The target is the bacterial SbsA Ig-like domain-containing protein.

Target sequence: MPQREVGRAVRASSCAADDPVRVLYLDPMDGATGVFRDALVVASLSHALDAASVTAEAFAVEDEEGTVPGRTVLSPDGRCVVWRAERLLAPGTAHRVTVAGLRDVRGRTVAPHRSRFVPCDLTYRDVFD

Starting nanobody sequence: QVQLVESGGGLVQAGGSLRLSCAASGATSSLKGMTWFRQAPGKEREFVAAVNYAKDKITYLPSVKGRFTISRDNAKNTVYLQMSSLKPEDTAVYYCGGLAVEPTGFGYPRMYWGQGTQVTVSS

The predicted pose of the binder on its target:
């Protein structure tokens, strides 16, 4: 801990290292519609992740055809996982996100998180290009 | 973080007009564009209009082109949708969306959405 660590009221500015490790949010959020076909799927974490735990099995997106091919990238601070599909997301059909098996840098397991979203038949380029 | 709040919805007769507003607050300098979508009961959310801030380019759903106009007031961080010649099929909840580059991590694009405003067009 940094030398300037202080008590609870003082620790309001610091992360509590022993707090449970959890997903803070997932974007798109559960139940989202109107998601662009080129949208990223992003998880924000309460603590820095062990990069070795960020695998294709740990962060998966499925549609009616099965697993959507994609790649994950972990942010430099280890607290943000971004999943990018290798193809445009299928419009009008449910996509299921499963985040399970992630671990923080201390080896603690992150509780599983699931969500669903439905892409619309537009890309960011169609709308904003 | 960006927050978006829509206003200006209501009940209007066919052929009438309404002006929707979308006020943005928070990290508004990160916004790269704004869009309007709508969703009628039992239907999928449908694109209506968008503005790309960098290119100053405007795009419309073909069925509203010529009847709806998107515009913005940068000083107020507000985007408008002027709707005229309204038809019953325009009845929907209208949502404002903002495309921002998220500063957390490594700057990924993210959409922020308002809670929506109801537009009802009676025949």
């Amino acid at each position: 801990m940094p030398q300037r660590e202080v008590g609870r009221a003082v620790r309001a500015s610091s992360c509590a290292a022993d707090d449970p490790v959890r997903v803070l949010y997932l974007d798109p959020m559960d139940g989202a519609t109107g998601v662009f076909r080129d949208a990223l799927v992003v998880a924000s974490l309460s603590h820095a992740l062990d990069a070795a735990s960020v695998t294709a099995e740990a962060f998966a997106v499925e549609d009616e055809e099965g697993t959507v091919p994609g790649r994950t990238v972990l942010s430099p601070d280890g607290r943000c996982v971004v999943w990018r599909a290798e193809r445009l997301l299928a419009p009008g059909t449910a996509h299921r996100v499963t985040v399970a098996g992630l671990r923080d840098v201390r080896g603690r397991t992150v509780a599983p998180h699931r969500s669903r979203f439905v892409p619309c038949d537009l890309t960011y380029r169609d709308v904003f290009d | 973080q960006v927050q978006l709040v829509e206003s200006g919805g209501g009940l209007v007769q066919a052929g009438g007009s309404l002006r929707l507003s979308c006020a943005a607050s928070g990290a508004t300098s990160s916004l790269k564009g704004m869009t309007w979508f709508r969703q009628a009961p039992g239907k999928e959310r449908e694109f209506v209009a968008a503005v790309n801030y960098a290119k100053d380019k405007i795009t419309y759903l073909p069925s509203v082109k010529g009847r709806f106009t998107i515009s913005r007031d940068n000083a107020k961080n507000t985007v408008y949708l002027q709707m005229s010649s309204l038809k019953p099929e325009d009845t929907a909840v209208y949502y404002c969306g903002g495309l921002a580059v998220e500063p957390t991590g490594f700057g990924y694009p993210r959409m922020y959405w308002g809670q929506g405003t109801q537009v009802t067009v009676s025949s």

All structures and binding effects described here are computed predictions, not experimental measurements.

## Step 1: N52S and K55S

The predicted consequence of N52S and K55S is stronger binding than the starting design achieves. In the binder's CDR2, S52 keeps asparagine's packing against target F128 and its hydrogen bond to that residue's backbone. K55 only grazes target D129, whereas S55 hydrogen-bonds to its backbone, and binder K57 gains a bond to the backbone of target D126. Short polar side chains may let this loop settle against the target's C-terminus. This variant becomes the template, the best design so far, on which the next changes are made.

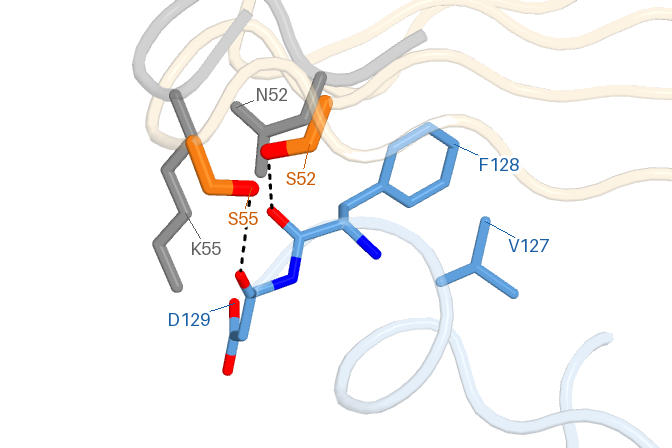
N52S and K55S beside target V127, F128 and D129, with old side chains gray, new ones orange and target residues blue. These views use one predicted model apiece and draw its polar contacts as dashes; only those that persist from model to model count as bonds in the text.

## Step 2: F106I, Y108F and P109E

Judged against the template, the variant with F106I, Y108F and P109E has a firmer predicted hold. In CDR3, I106 keeps target S75 and V82 while trading L74, P76 and C80 for V73. F108 adds target L40 to V82, and E109 largely gives up proline's packing on target L40 and Y124. A ring without a hydroxyl may suit this nonpolar patch, but credit cannot be divided. All three changes carry forward.

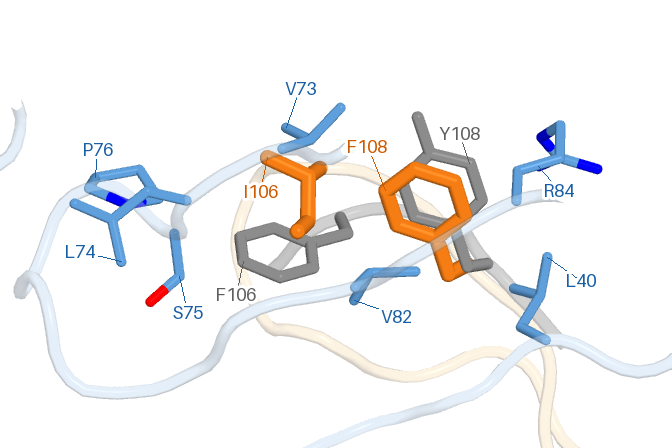
F106I and Y108F among target L40, V73, S75 and V82.

## Step 3: K57E and L99E

Introduce K57E and L99E and what you get is a steep decline in predicted binding. The model finds no reliable placement for this variant. In the template, binder K57 bonds to the backbone of target D126, and L99 in CDR3 rests against target Y124 and F128. Glutamate plausibly suits neither the acidic neighbor nor the aromatic pair. The template stays.

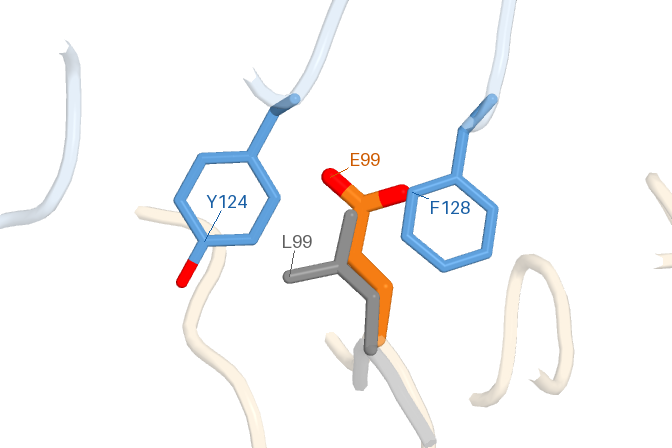
L99E beside target Y124 and F128.

## Step 4: S52L and G105Y

The binder bearing S52L and G105Y is predicted to engage the target far less tightly than the template does. Its docking is too uncertain to read contacts from. Leucine has no hydroxyl to offer the backbone of target F128, and tyrosine adds bulk where CDR3's G105 just brushes target P76. Either could spoil the fit, and neither is kept.

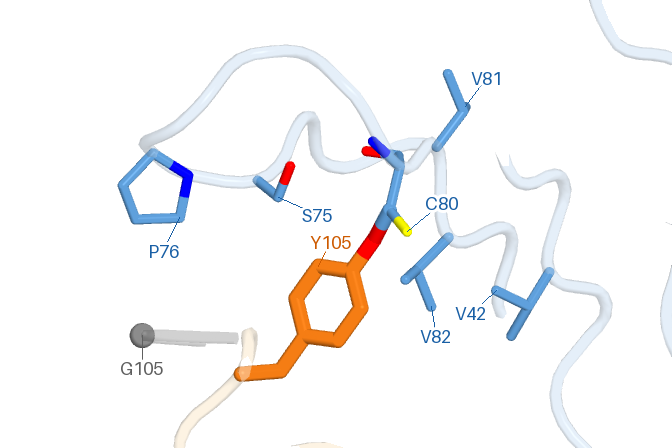
G105Y near target S75, P76 and C80.

## Step 5: I58L and P103N

Per the model, binding after I58L and P103N moves upward relative to the template. Neither binder position, 58 in CDR2 or 103 in CDR3, touches the target steadily before or after, so contacts do not explain the gain. Removing proline might relax the loop. Both changes join the template.

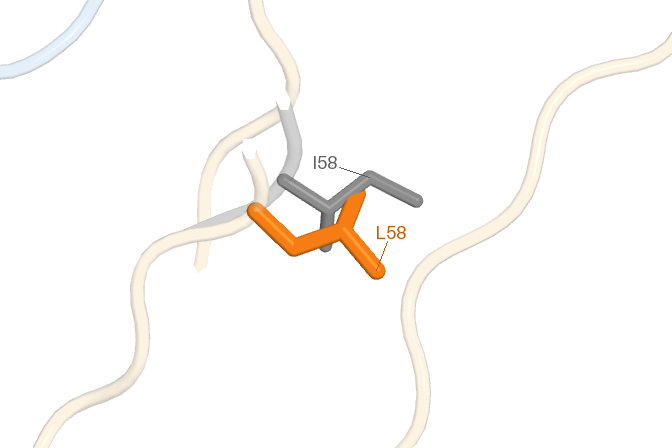
I58L, with no target residue close enough to draw.

## Step 6: S52R and I106V

With S52R and I106V, predicted binding deteriorates sharply relative to the template. R52 keeps serine's contacts with target F128 and even adds a salt bridge to target D129. However, the shorter V106 loses target V82, and binder framework residues E44 and R45 lose their contacts with target T33. A new salt bridge need not mean a better interface, and both changes are dropped.

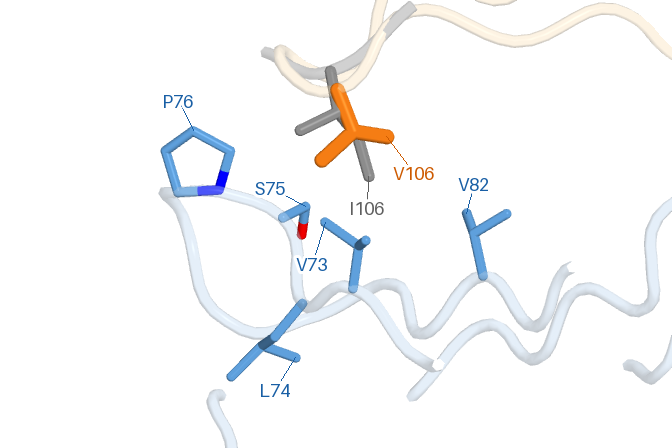
I106V facing target V73, S75 and V82.

## Step 7: V51L, S52F and T59E

The computed consequence of V51L, S52F and T59E is greatly weakened binding. No trustworthy complex emerges. Of these CDR2 residues, V51 and T59 only skim target F128 and V127, respectively, while S52 bonds to the F128 backbone. A ring at 52 may crowd that site, and glutamate may be repelled by the target's acidic tail. The template stands.

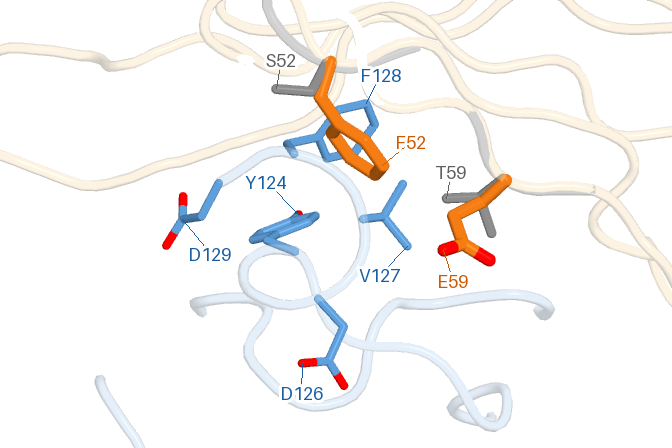
S52F and T59E laid onto the template's pose, near target V127, F128 and D129.

## Step 8: K32Y, A54W and I106Y

Against the template, the variant with K32Y, A54W and I106Y has a looser modelled hold. In CDR1, Y32 forfeits lysine's salt bridge to target D129. In CDR2, W54 loses alanine's faint touch on target F128, while CDR3's Y106 keeps target V73 and V82 but not S75. New contacts elsewhere with target V127 and L40 apparently do not compensate, and the changes are discarded.

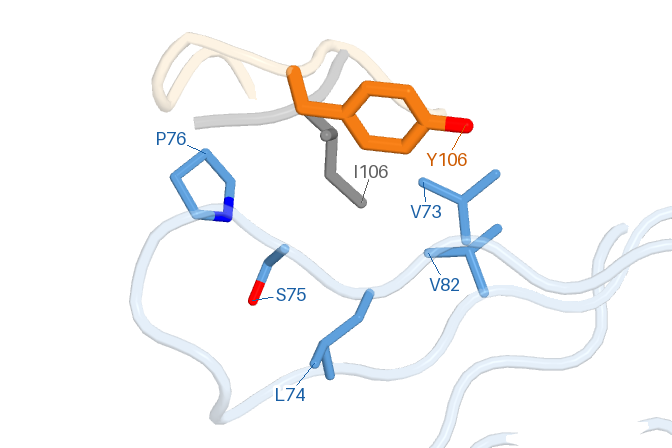
I106Y beside target V73, S75 and V82.

## Step 9: N103P and F108Y

Introduce N103P and F108Y and you get a decline in predicted binding. Both restore starting residues in CDR3. Position 103 still makes no steady contact, and Y108 meets the same target residues as F108: L40, V42, C80 and V82. The contacts leave the loss unexplained, though a stiffer loop or a partly buried hydroxyl could contribute. The template keeps N103 and F108.

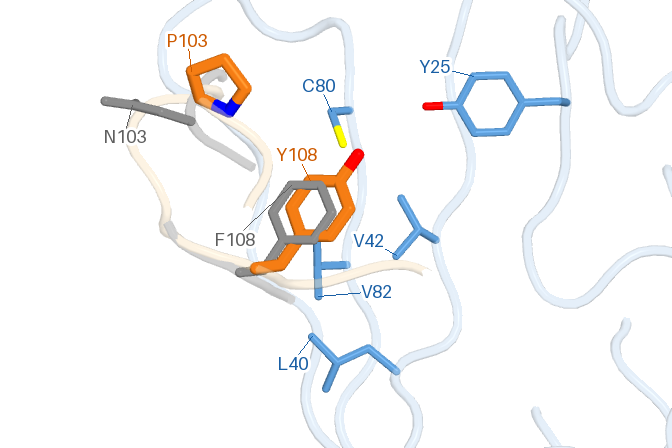
F108Y and N103P, with target L40, V42, C80 and V82.

## Step 10: K32R and L99F

The binder bearing K32R and L99F is expected to engage the target about as tightly as the template does. F99 lies against target Y124 and F128, as leucine does. Binder positions 32 and 110 lose their salt bridges to target D129 and D27, while binder E109 gains one to target R84 and reaches Y124. These shifts may offset one another. The template is retained.

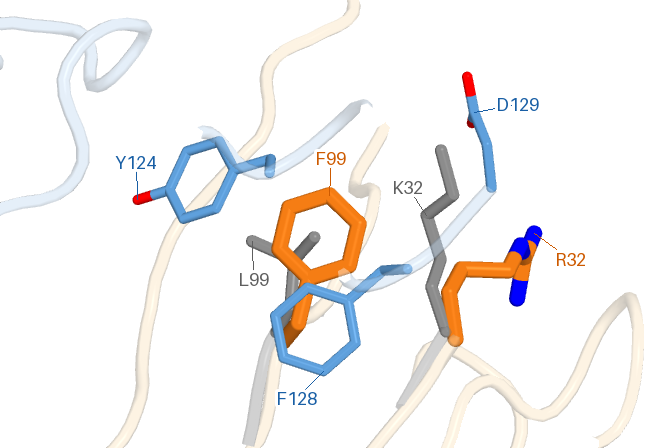
L99F and K32R near target Y124, F128 and D129.

## Step 11: S52E and R110Q

Per the model, binding after S52E and R110Q falls far below the template's. E52 loses serine's hydrogen bond to target F128 and puts a negative charge beside target D129. In CDR3, Q110 still touches target D27 but lacks arginine's salt bridge to it and hydrogen bond to target Y25. Both sites appear to match the target's charges less well, and neither change survives.

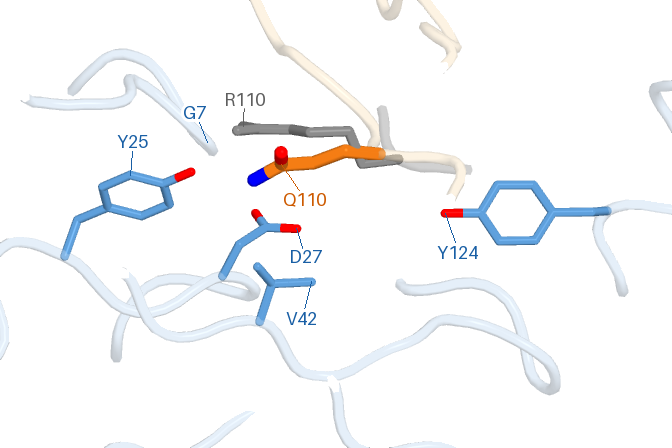
R110Q beside target Y25 and D27.

## Step 12: K32R and G105A

With K32R and G105A, computed binding deteriorates relative to the template. Here R32 preserves the salt bridge to target D129, and A105 grazes target P76 just as glycine does. The contacts offer no explanation, although CDR3 may benefit from glycine's backbone freedom. Both changes are set aside.

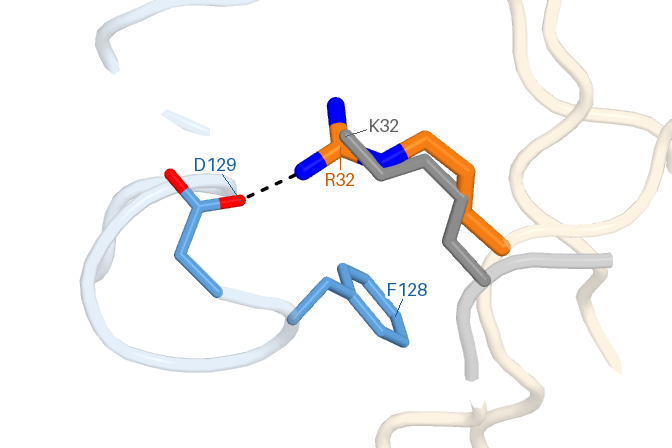
K32R near target F128 and D129.

## Step 13: L99G and I106T

The predicted consequence of L99G and I106T is weakened binding. G99 scarcely reaches target Y124 and F128, which leucine presses against. T106 loses target S75 and V82 and only brushes V73. Binder R110 also loses its bonds to target Y25 and D27. Despite new contacts elsewhere with target Y124 and R84, CDR3 seems to need its nonpolar bulk. The template remains.

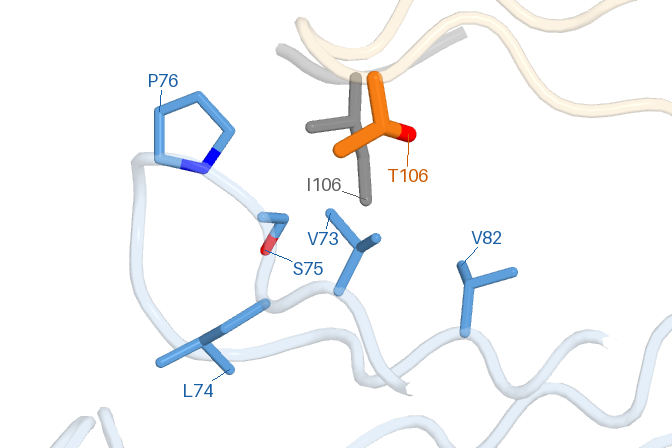
I106T facing target V73, S75 and V82.

## Step 14: G33S and F108Y

Judged against the template, the variant with G33S and F108Y has a much looser predicted hold. In CDR1, S33 presses on target F128, which glycine hardly touches. Y108 loses target L40, and binder E44 and K57 lose contacts with target T33 and D126. Serine may nudge the binder out of position, but its effect is not isolated from the tyrosine's. Neither is kept.

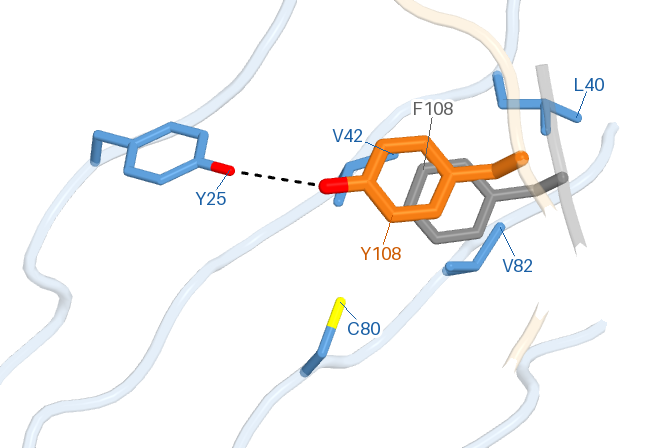
F108Y among target Y25, L40, V42, C80 and V82.

## Step 15: T59I and G107S

Introduce T59I and G107S and what you get is an improvement in predicted binding. I59 packs against target V127, which threonine only skims, a natural pairing of nonpolar side chains. Position 107 in CDR3 makes no steady contact either way, though nearby binder T104 now reaches target C80, and binder A50 leaves target F128. Either change could be responsible, and both enter the template.

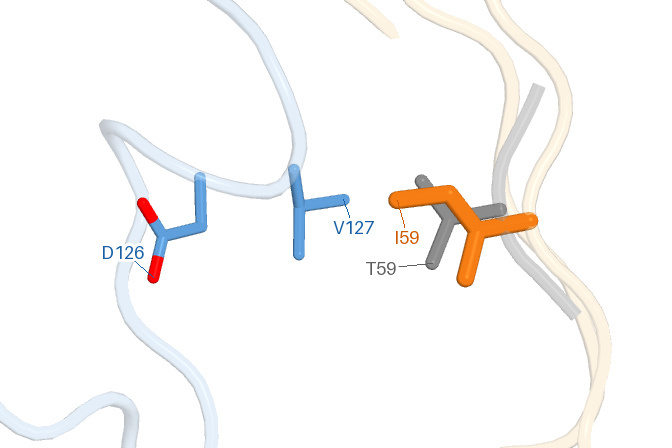
T59I beside target D126 and V127.

## Step 16: S52I and S55P

The binder bearing S52I and S55P is modelled to engage the target far less tightly than the template does. No dependable pose is found. In the template, S52 bonds to target F128 and S55 lightly touches target D129. Isoleucine replaces a hydroxyl with branched bulk, and proline may distort CDR2. The template keeps both serines.

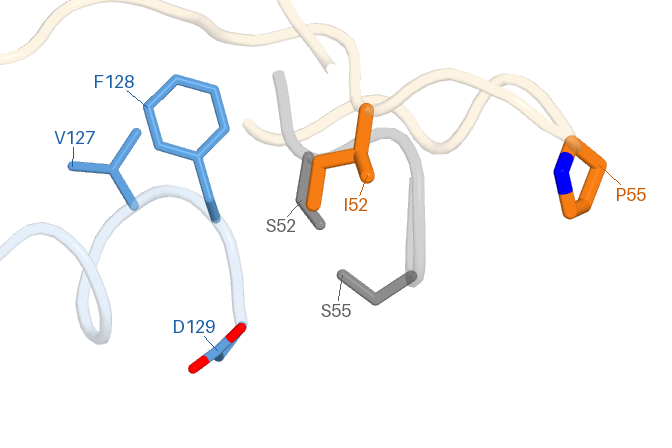
S52I and S55P near target V127, F128 and D129.

## Step 17: F108L and E109I

Per the model, binding after F108L and E109I moves sharply downward from the template's. L108 holds target V82 but loses L40, V42 and C80, and binder T104 and I106 lose target C80 and V73, respectively. I109 sits more firmly on target Y124 than glutamate does, apparently too little to replace the ring's coverage. Neither change is adopted.

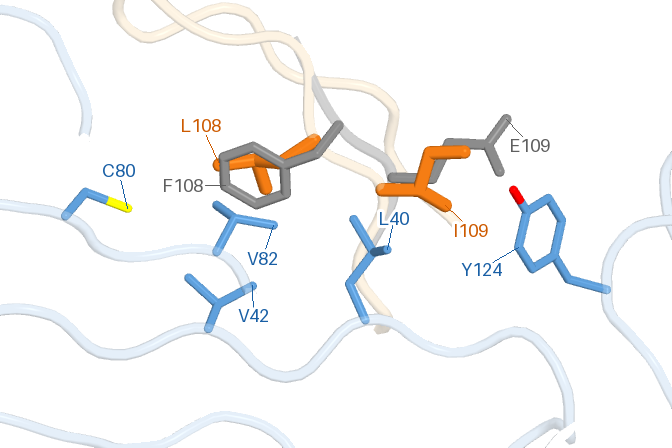
F108L and E109I with target L40, V42, C80, V82 and Y124.

## The final design

The best design is the template from step 15, predicted to bind far better than the start. It carries N52S, K55S, I58L, T59I, P103N, F106I, G107S, Y108F and P109E.

Final sequence: QVQLVESGGGLVQAGGSLRLSCAASGATSSLKGMTWFRQAPGKEREFVAAVSYASDKLIYLPSVKGRFTISRDNAKNTVYLQMSSLKPEDTAVYYCGGLAVENTGISFERMYWGQGTQVTVSS

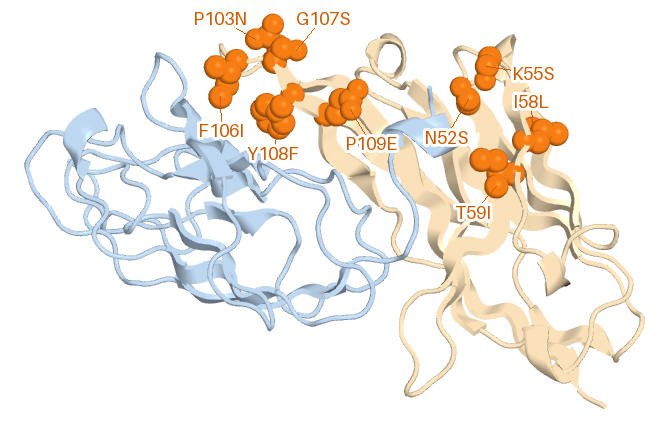
The final complex, with the target pale blue, the binder pale orange and side chains that differ from the start as orange spheres.

## What this target wants

The predictions favor nonpolar side chains on two target surfaces. On the strands, binder F108 covers target L40, V42, C80 and V82, while I106 meets target V73, S75 and V82. At the C-terminal helix, binder L99 meets target Y124 and F128, where phenylalanine also seems tolerated, and I59 meets target V127. Binder F37, F47 and M111 add packing around target F36 and L122.

They also favor positive charges at binder 32 and 110, facing target D129 and D27, and a small hydrogen-bonding residue at 52. Every variant replacing S52 fares far worse, though always alongside other changes. With the same caution, the predictions argue against acidic residues near the target's tail, smaller side chains at binder 99, 106 or 108, tyrosine at 108, and replacing the glycines at 33 and 105.